# Side-chain swaps in a minibinder against a Roseibium transglycosylase

The target is a biosynthetic peptidoglycan transglycosylase from Roseibium, an enzyme of the family that builds the glycan strands of bacterial cell walls. The site is a largely helical surface of aromatic and aliphatic side chains, interspersed with arginines and lysines. A 68-residue minibinder meets it with two helices. All structures are modeled, and their implications for binding are estimates that no experiment has tested.

Target sequence: MTGSPRSNASLKRPLITTALDIESVKQWIAEHGHNDHDSSITFHVSETSLPRIAIDVLLLEDRQFFKHRGFEFRSIPRGFKRYYKVGKIGGISTIEQQLVRTIRNRRERKISRKLSEISLATLINFHFSKVAILLTYLNSVYFGPHMNGVDTASLVVFGKRAIELEDRESAFISCLLPTPMPRNVAKYLRNSGPITAYEHLFDQFLDDNPWWVSSMKTRIEVLNIARTKYSGLFSQASY

Starting binder: MSALARKYARRAEELLAFIEEFRRHFGDYFDHEPDDDDDREMRRHLLAMREIFLDEARYLEEEAERNA

In silico complex, binder last:
């Protein structure tokens, strides 16, 4: 269950803080990834029984989540320089990479920091199940001001726990990951209370936040297409 | 061997197998010193990543022994 504390003196590392970071990340996941009675998203979640919101997040963010070990080898160029000067090293971020970045509260600024993130994302797959990693991610990530964690976002917007979201509501909440709720929209919801139909937010904020409204509509359409195209990729819970 | 020791041993074995797959996939970087600065830097990073993975495998092996 628990490992021994590790001294950072056990290794000399080119990536200055990785030994301390792995223990910090492991502790965070141990604290936030459990299926327990008090956790809002963790009830009855397994690889073969996922709530709609978890599936929508996977479809948007990491469709290969259950198949890789924190990164895909193809995201790092295998050959010499010609092929990697164009794009970002590490490719599109996995759930694990996003989680490590969230826990460390750091932006990647150079390749060595991205490779440290990938290394930590890889190592957590050898300490925790994919479900524990996914639950920690959902409980930790930013959806907008004062909305860290999917259950908090769901309560603020719809007055529901994340597992209770209807399919349309799940689409809206999951799309806040790539396009977080703007401060003025979040403030409106805090003052006015939860809503029943997110389209009214789009109508209301079209003039003040046209890019957010446009981006959200586009992301929801992309998700609806992905739901159809990959309809058998993940197994949804039956209630 | 206790259930906890078996868990750590299995995790170590899985990580060591992954390290071998990683090494094999990036074999050009590990087996050959590039003559370009960008490729030399990528090699250093991949070597550093492998060192990190090996250290964690050693940690898991030590935990398995500690709980044996």
């Amino acid at each position: 269950m628990t490992g021994s504390p590790r001294s950072n003196a056990s290794l000399k590392r080119p990536l200055i803080t990785t030994a301390l970071d792995i223990e910090s990340v492991k502790q965070w996941i141990a604290e936030h990834g459990h299926n327990d009675h008090d956790s809002s998203i963790t009830f009855h979640v397994s690889e073969t029984s996922l709530p709609r919101i978890a599936i929508d997040v996977l479809l948007l963010e990491d469709r290969q989540f259950f198949k890789h070990r924190g990164f895909e080898f193809r995201s790092i160029p295998r050959g010499f320089k010609r092929y990697y000067k164009v794009g970002k090293i590490g490719g599109i971020s996995t759930i694990e990479q996003q989680l490590v970045r969230t826990i460390r509260n750091r932006r990647e600024r150079k390749i060595s920091r991205k490779l440290s993130e990938i290394s930590l994302a890889t190592l957590i797959n050898f300490h925790f199940s994919k479900v524990a990693i996914l639950l920690t991610y959902l409980n930790s990530v930013y959806f907008g001001p004062h909305m860290n964690g999917v259950d908090t976002a769901s309560l603020v917007v719809f007055g529901k726990r994340a597992i209770e979201l209807e399919d349309r509501e799940s689409a809206f909440i999951s799309c806040l990951l790539p396009t977080p709720m703007p401060r003025n929209v979040a403030k409106y919801l805090r003052n006015s209370g939860p809503i029943t139909a997110y389209e009214h937010l789009f109508d209301q904020f079209l003039d003040d936040n046209p890019w957010w409204v446009s981006s959200m509509k586009t992301r929801i359409e992309v998700l609806n297409i992905a739901r159809t195209k990959y309809s058998g990729l993940f197994s949804q819970a039956s209630y | 061997m206790s259930a906890l020791a078996r868990k750590y041993a299995r995790r170590a074995e899985e990580l060591l197998a992954f390290i071998e797959e990683f090494r094999r996939h990036f074999g050009d970087y590990f087996d050959h010193e590039p003559d370009d600065d960008d490729d030399r830097e990528m090699r250093r990073h991949l070597l550093a990543m492998r060192e990190i993975f090996l250290d964690e495998a050693r940690y898991l092996e030590e935990e398995a022994e500690r709980n044996a």

Each mutant is built on, and compared with, the template, meaning the best design so far. Swaps are always in the binder.

## 1. His25Tyr and Glu56Tyr

His25, in the first helix, lies against target Phe73 and Arg78. Glu56, in the second, forms a salt bridge with target Arg6, touches Leu123 and hydrogen-bonds to His127. Replacing both with tyrosine is computed to be favorable, and this mutant becomes the template.

Tyr25 keeps its partners and adds a backbone hydrogen bond to target Arg78, while Tyr56 gives up only the salt bridge. A ring may suit the nonpolar Leu123 better than a carboxylate does, though neither swap is isolated.

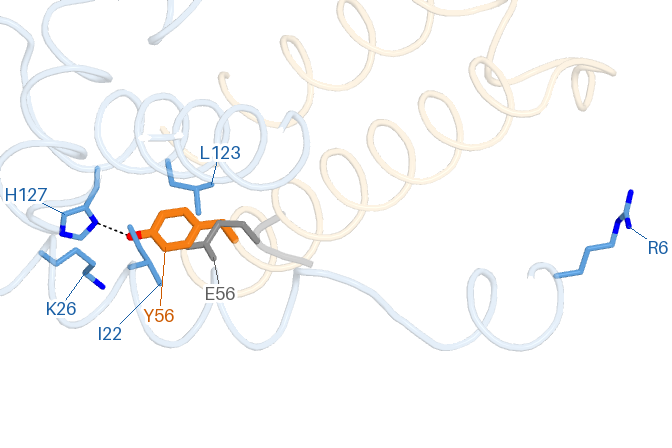
Glu56Tyr, with the old side chain in gray, the new in orange, and target residues including Arg6, Leu123 and His127 in blue. Dashes in these pictures mark polar contacts in a single prediction; the text goes by what most predictions agree on, which may be fewer bonds.

## 2. Tyr59Phe

In the current template, second-helix Tyr59 hydrogen-bonds to target Lys26. The Tyr59Phe mutant is expected to be a weaker binder and is set aside. Phe59 finds no lasting partner, suggesting that the hydroxyl is what ties this position to the target in this pose.

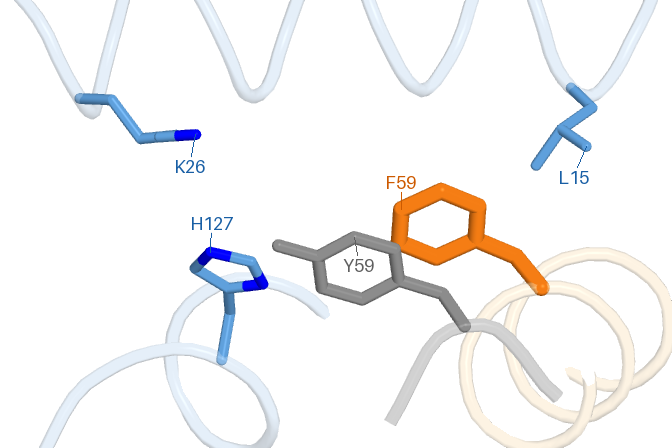
Tyr59Phe with target Leu15, Lys26 and His127.

## 3. Tyr29Phe and Met42Glu

First-helix Tyr29 only grazes target Pro77 through Phe80, and second-helix Met42 rests on target Ile76. The pair of swaps is computed to be strongly unfavorable, so the template stands.

The binder shifts, with Phe29 brushing target Arg82 and Glu42 moving to Lys85 and Val86. A charge is plausibly unwelcome on the nonpolar surface that methionine covers, but either swap could contribute.

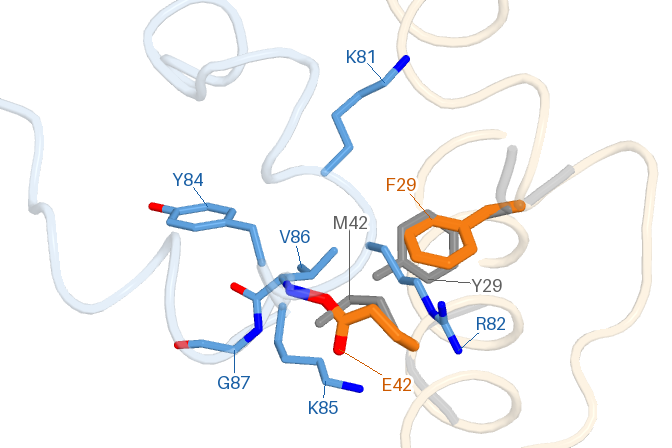
Met42Glu and Tyr29Phe near target Arg82, Lys85 and Val86, with the old binder laid onto the new pose.

## 4. Phe18Leu and Arg44Pro

Phe18, in the first helix, sits among target Arg69, Phe71, Phe73, Thr122 and Phe126, whereas binder Arg44 has no consistent contact. This mutant is expected to be a much weaker binder and is dropped.

The smaller Leu18 no longer reaches Phe71 or Phe126, and Pro44 gains no partner. Lost aromatic packing and a proline disturbing the second helix are both likely costs.

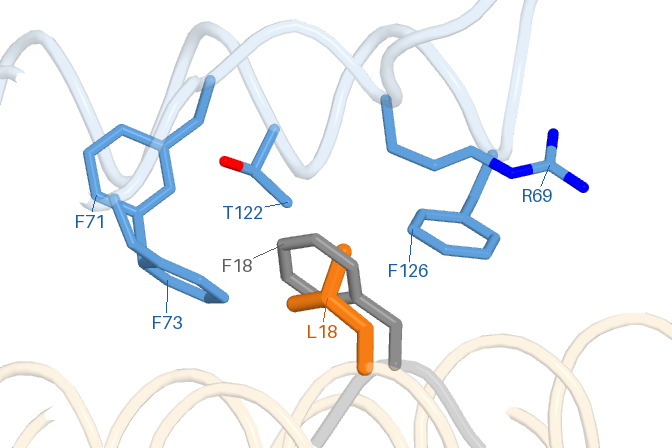
Phe18Leu with target Arg69, Phe71, Phe73, Thr122 and Phe126.

## 5. Arg11Ile

Arg11, early in the first helix, touches target His127 and Phe128 and hydrogen-bonds to the His127 backbone. Arg11Ile is computed to be favorable and is carried forward.

Ile11 settles against target Phe126 and His127. The pose shifts, bringing binder Leu15 onto target Leu123 and binder Phe26 onto target Pro77. A compact hydrophobic side chain probably suits this aromatic patch better than a long, charged one.

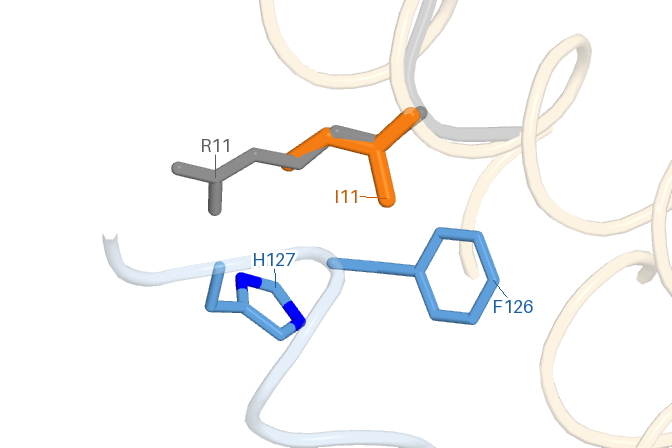
Arg11Ile beside target Phe126 and His127, with the old binder laid onto the new pose.

## 6. Met42Phe and Ile52Asp

Met42 now nestles among target Ile76, Pro77, Phe80, Lys81 and Tyr84. Farther along the second helix, Ile52 touches target Ser119. Together the swaps are computed to be highly unfavorable, and neither is kept.

In a shifted pose, Phe42 trades that pocket for target Ile89, and Asp52 hydrogen-bonds to Ser119. The rigid ring may not fit where methionine does, and a hydrogen bond may not repay the cost of stripping water from aspartate.

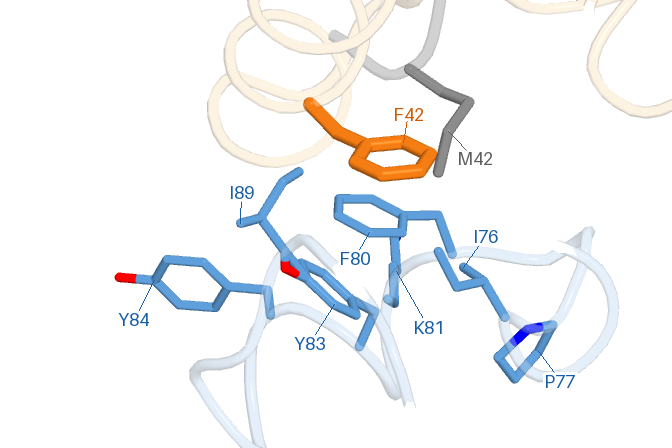
Met42Phe with target residues including Ile76, Phe80, Tyr84 and Ile89.

## 7. Phe53Trp

Phe53, in the second helix, contacts target Ser119, Thr122 and Leu123. With tryptophan here, the design is expected to be a weaker binder, and the template is unchanged.

Trp53 adds contact with target Phe71 and a hydrogen bond to the Ser119 backbone. However, binder Tyr29 and Asp39 lose their polar links to target Lys81, so the larger ring may disturb the fit elsewhere.

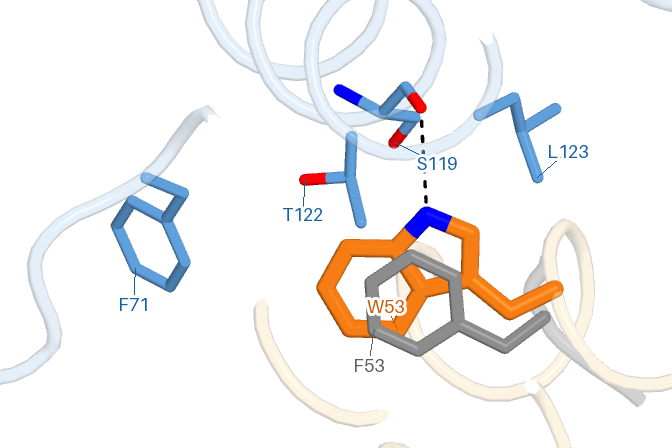
Phe53Trp with target Phe71, Ser119, Thr122 and Leu123.

## 8. Met49Leu and Tyr59Arg

Met49, midway along the second helix, meets target Phe71 and Leu115, while Tyr59 by now only skims target Glu23. The combination is computed to be favorable and becomes the template.

Leu49 lies against target Leu115 and Ile118, and binder Ile52 gains target Pro14 and Thr18. Arg59 scarcely reaches target Ala19. Leucine may fit the aliphatic surface better, with little left to lose at position 59, but the credit cannot be divided.

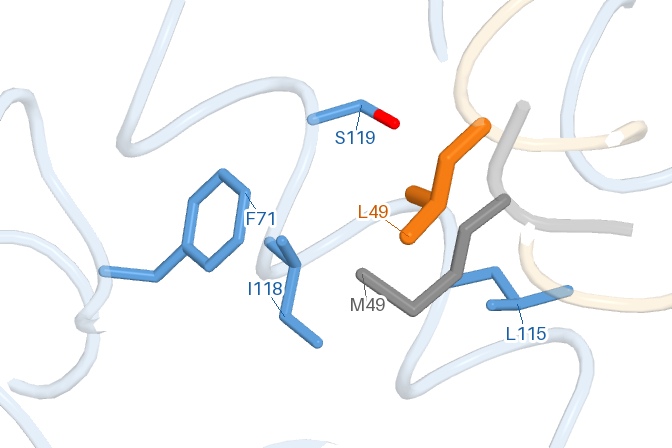
Met49Leu with target Phe71, Leu115, Ile118 and Ser119.

## 9. Phe22Trp

First-helix Phe22 presses against target Phe71 and Phe73. Phe22Trp is expected to give a far weaker binder and is discarded. Trp22 holds no stable contact, and the binder moves, breaking the salt bridge from its Asp39 to target Lys81. The indole is probably too bulky for this aromatic cluster.

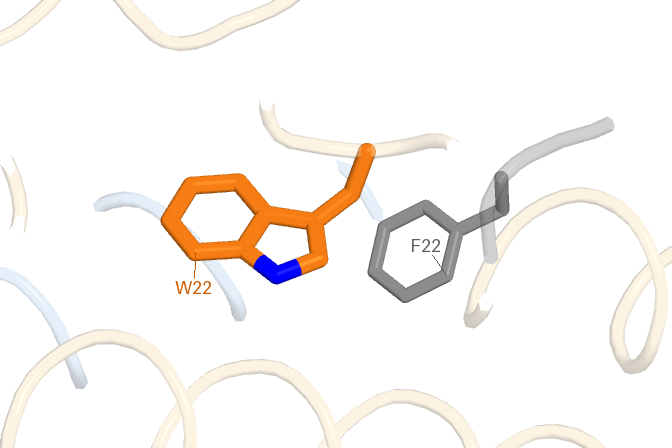
Phe22Trp, with the old binder laid onto the new pose and no target residue close enough to draw.

## 10. Phe26Asn and Ala48Ile

Phe26, in the first helix, covers target Phe73 and Pro77, and Ala48, in the second, touches target Leu11. These swaps are computed to be very unfavorable and are not retained.

The mutant cannot be placed reliably on the target, so contacts offer no explanation. Losing a nonpolar ring and crowding the space around alanine are both possible causes.

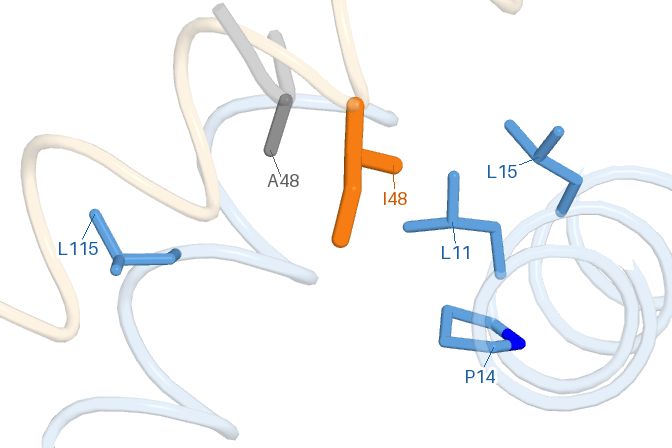
Ala48Ile with target Leu11, Pro14, Leu15 and Leu115.

## 11. Leu15Glu and Glu41Asn

Binder Leu15 rests on target Leu123 and Phe126. Second-helix Glu41 leans on target Tyr84 and makes a backbone hydrogen bond to it. A much weaker binder is expected from this pair, and the template stays.

No dependable pose emerges. A charge facing Leu123 and Phe126 is a plausible liability, although Asn41 may share the responsibility.

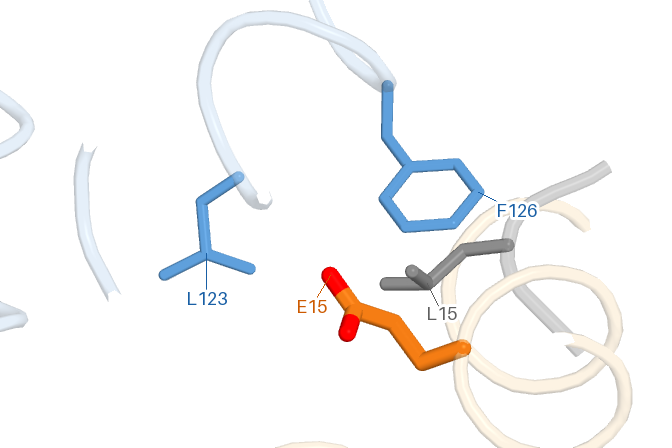
Leu15Glu with target Leu123 and Phe126.

## 12. Asp38Glu and Phe53Trp

Asp38, near the start of the second helix, touches target Tyr84, and Phe53 now contacts target Phe71, Ser119 and Thr122. The double swap is computed to be unfavorable and is left behind.

Glu38 adds target Phe80 and Trp53 adds Leu123, but binder Asp39 loses its salt bridge to target Lys81. As with Phe53Trp alone, extra local packing appears to come at a cost elsewhere.

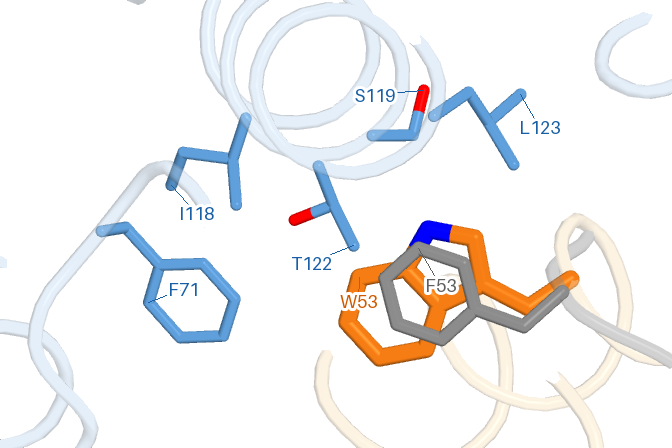
Phe53Trp with target Phe71, Ile118, Ser119, Thr122 and Leu123.

## 13. Ile52Leu and Phe53Tyr

Ile52 fits among target Pro14, Leu15, Thr18 and Ser119, while neighboring Phe53 meets target Phe71, Ser119 and Thr122. Expected to be a weaker binder, this mutant does not replace the template.

Leu52 loses Pro14, and Tyr53 hydrogen-bonds to Thr122 but loses Phe71. Both swaps are conservative, which suggests that this region is sensitive to side-chain shape.

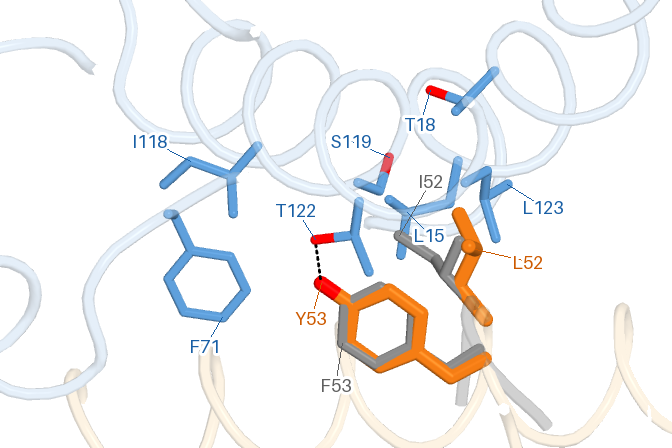
Phe53Tyr and Ile52Leu with target residues including Thr18, Phe71, Ser119 and Thr122.

## 14. Glu21Phe and Asp38Glu

First-helix Glu21 makes only glancing contact with target Phe73, and Asp38 lies against target Tyr84. This pairing is computed to be strongly unfavorable and is rejected.

The binder is displaced, leaving Phe21 without a regular partner and Glu38 just reaching target Lys85. Binder Met42 also leaves target Ile76. The contacts do not reveal which swap drives the movement.

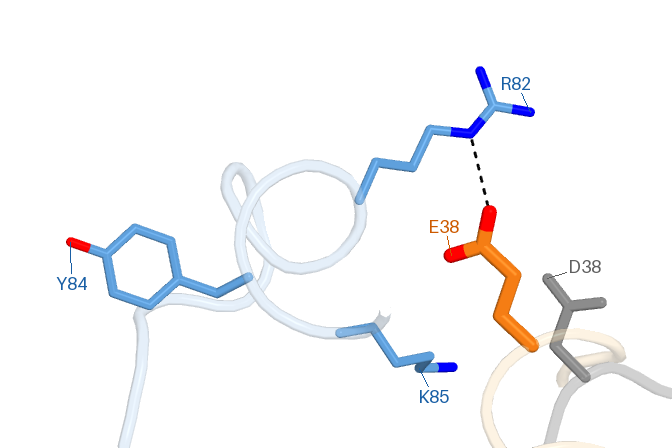
Asp38Glu with target Arg82, Tyr84 and Lys85.

## 15. Asp55Ser

Asp55, in the second helix, touches target Leu15. The Asp55Ser mutant is expected to be a far weaker binder, so aspartate stays. No trustworthy pose is obtained, and the modest original contact does not explain so large an effect. The negative charge might help near this site's basic residues.

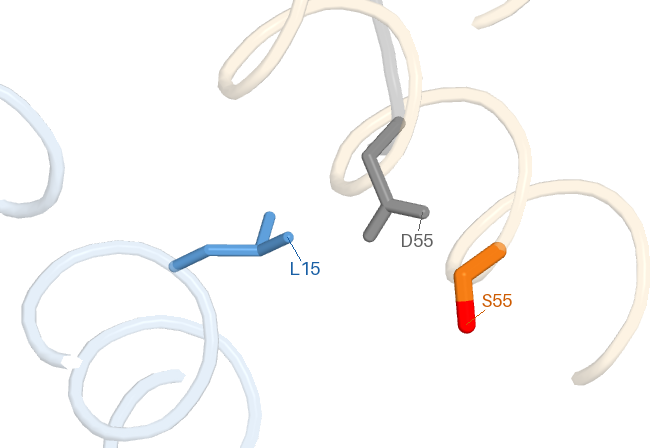
Asp55Ser beside target Leu15, with the mutant laid onto the earlier design's pose.

## 16. Leu15Pro and Asp38Glu

Binder Leu15 spans target Leu123 and Phe126, and Asp38 contacts target Tyr84. The swaps are computed to be highly unfavorable and are not adopted.

Pro15 retains only Phe126. Glu38 adds target Phe80, while the salt bridge from binder Asp39 to target Lys81 disappears. Proline probably both strains the first helix and removes nonpolar packing, though Asp38Glu is never tested alone.

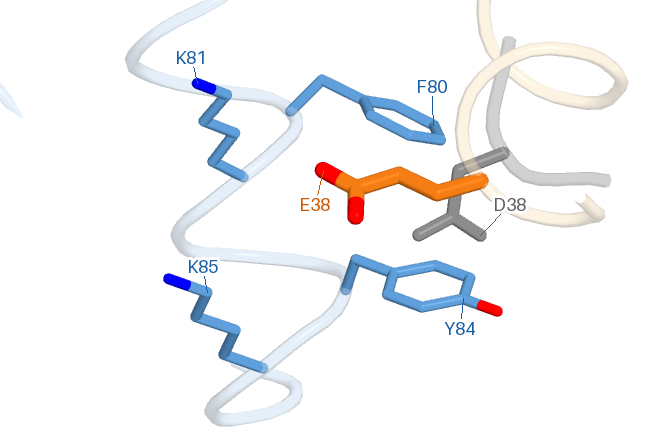
Asp38Glu with target Phe80, Lys81, Tyr84 and Lys85.

## The final design and what the target favors

The best design is mutant 8, which carries Arg11Ile, His25Tyr, Met49Leu, Glu56Tyr and Tyr59Arg. It is expected to be a much stronger binder than the starting design, and its interface is predicted with confidence.

Final binder: MSALARKYARIAEELLAFIEEFRRYFGDYFDHEPDDDDDREMRRHLLALREIFLDYARRLEEEAERNA

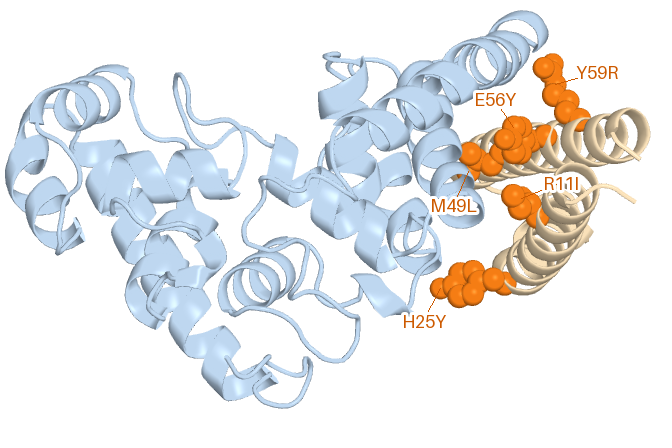
The final complex, with the target in pale blue, the binder in pale orange and side chains that differ from the start as orange spheres.

On the first helix, the predictions favor a continuous nonpolar face. Aliphatic Ile11 and Leu15 cover the target's Leu123 and Phe126 patch, and aromatic Phe18, Phe22, Tyr25 and Phe26 gather around target Phe71 and Phe73.

On the second helix, they favor flexible Met42 in the pocket from target Ile76 to Tyr84, aliphatic Leu49 and Ile52 near target Leu115 and Ser119, phenylalanine at position 53, and Tyr56 against target Leu123 and His127. They also support keeping two acidic residues, Asp55 and Asp39, the latter paired with target Lys81.

The predictions disfavor tryptophan at binder positions 22 and 53. With less certainty, because the evidence comes from paired swaps, they also argue against acidic side chains at 15, 42 and 52, smaller ones at 18 and 26, and proline in either helix. Overall, they favor side chains that match the local surface while preserving the fit along the rest of the interface.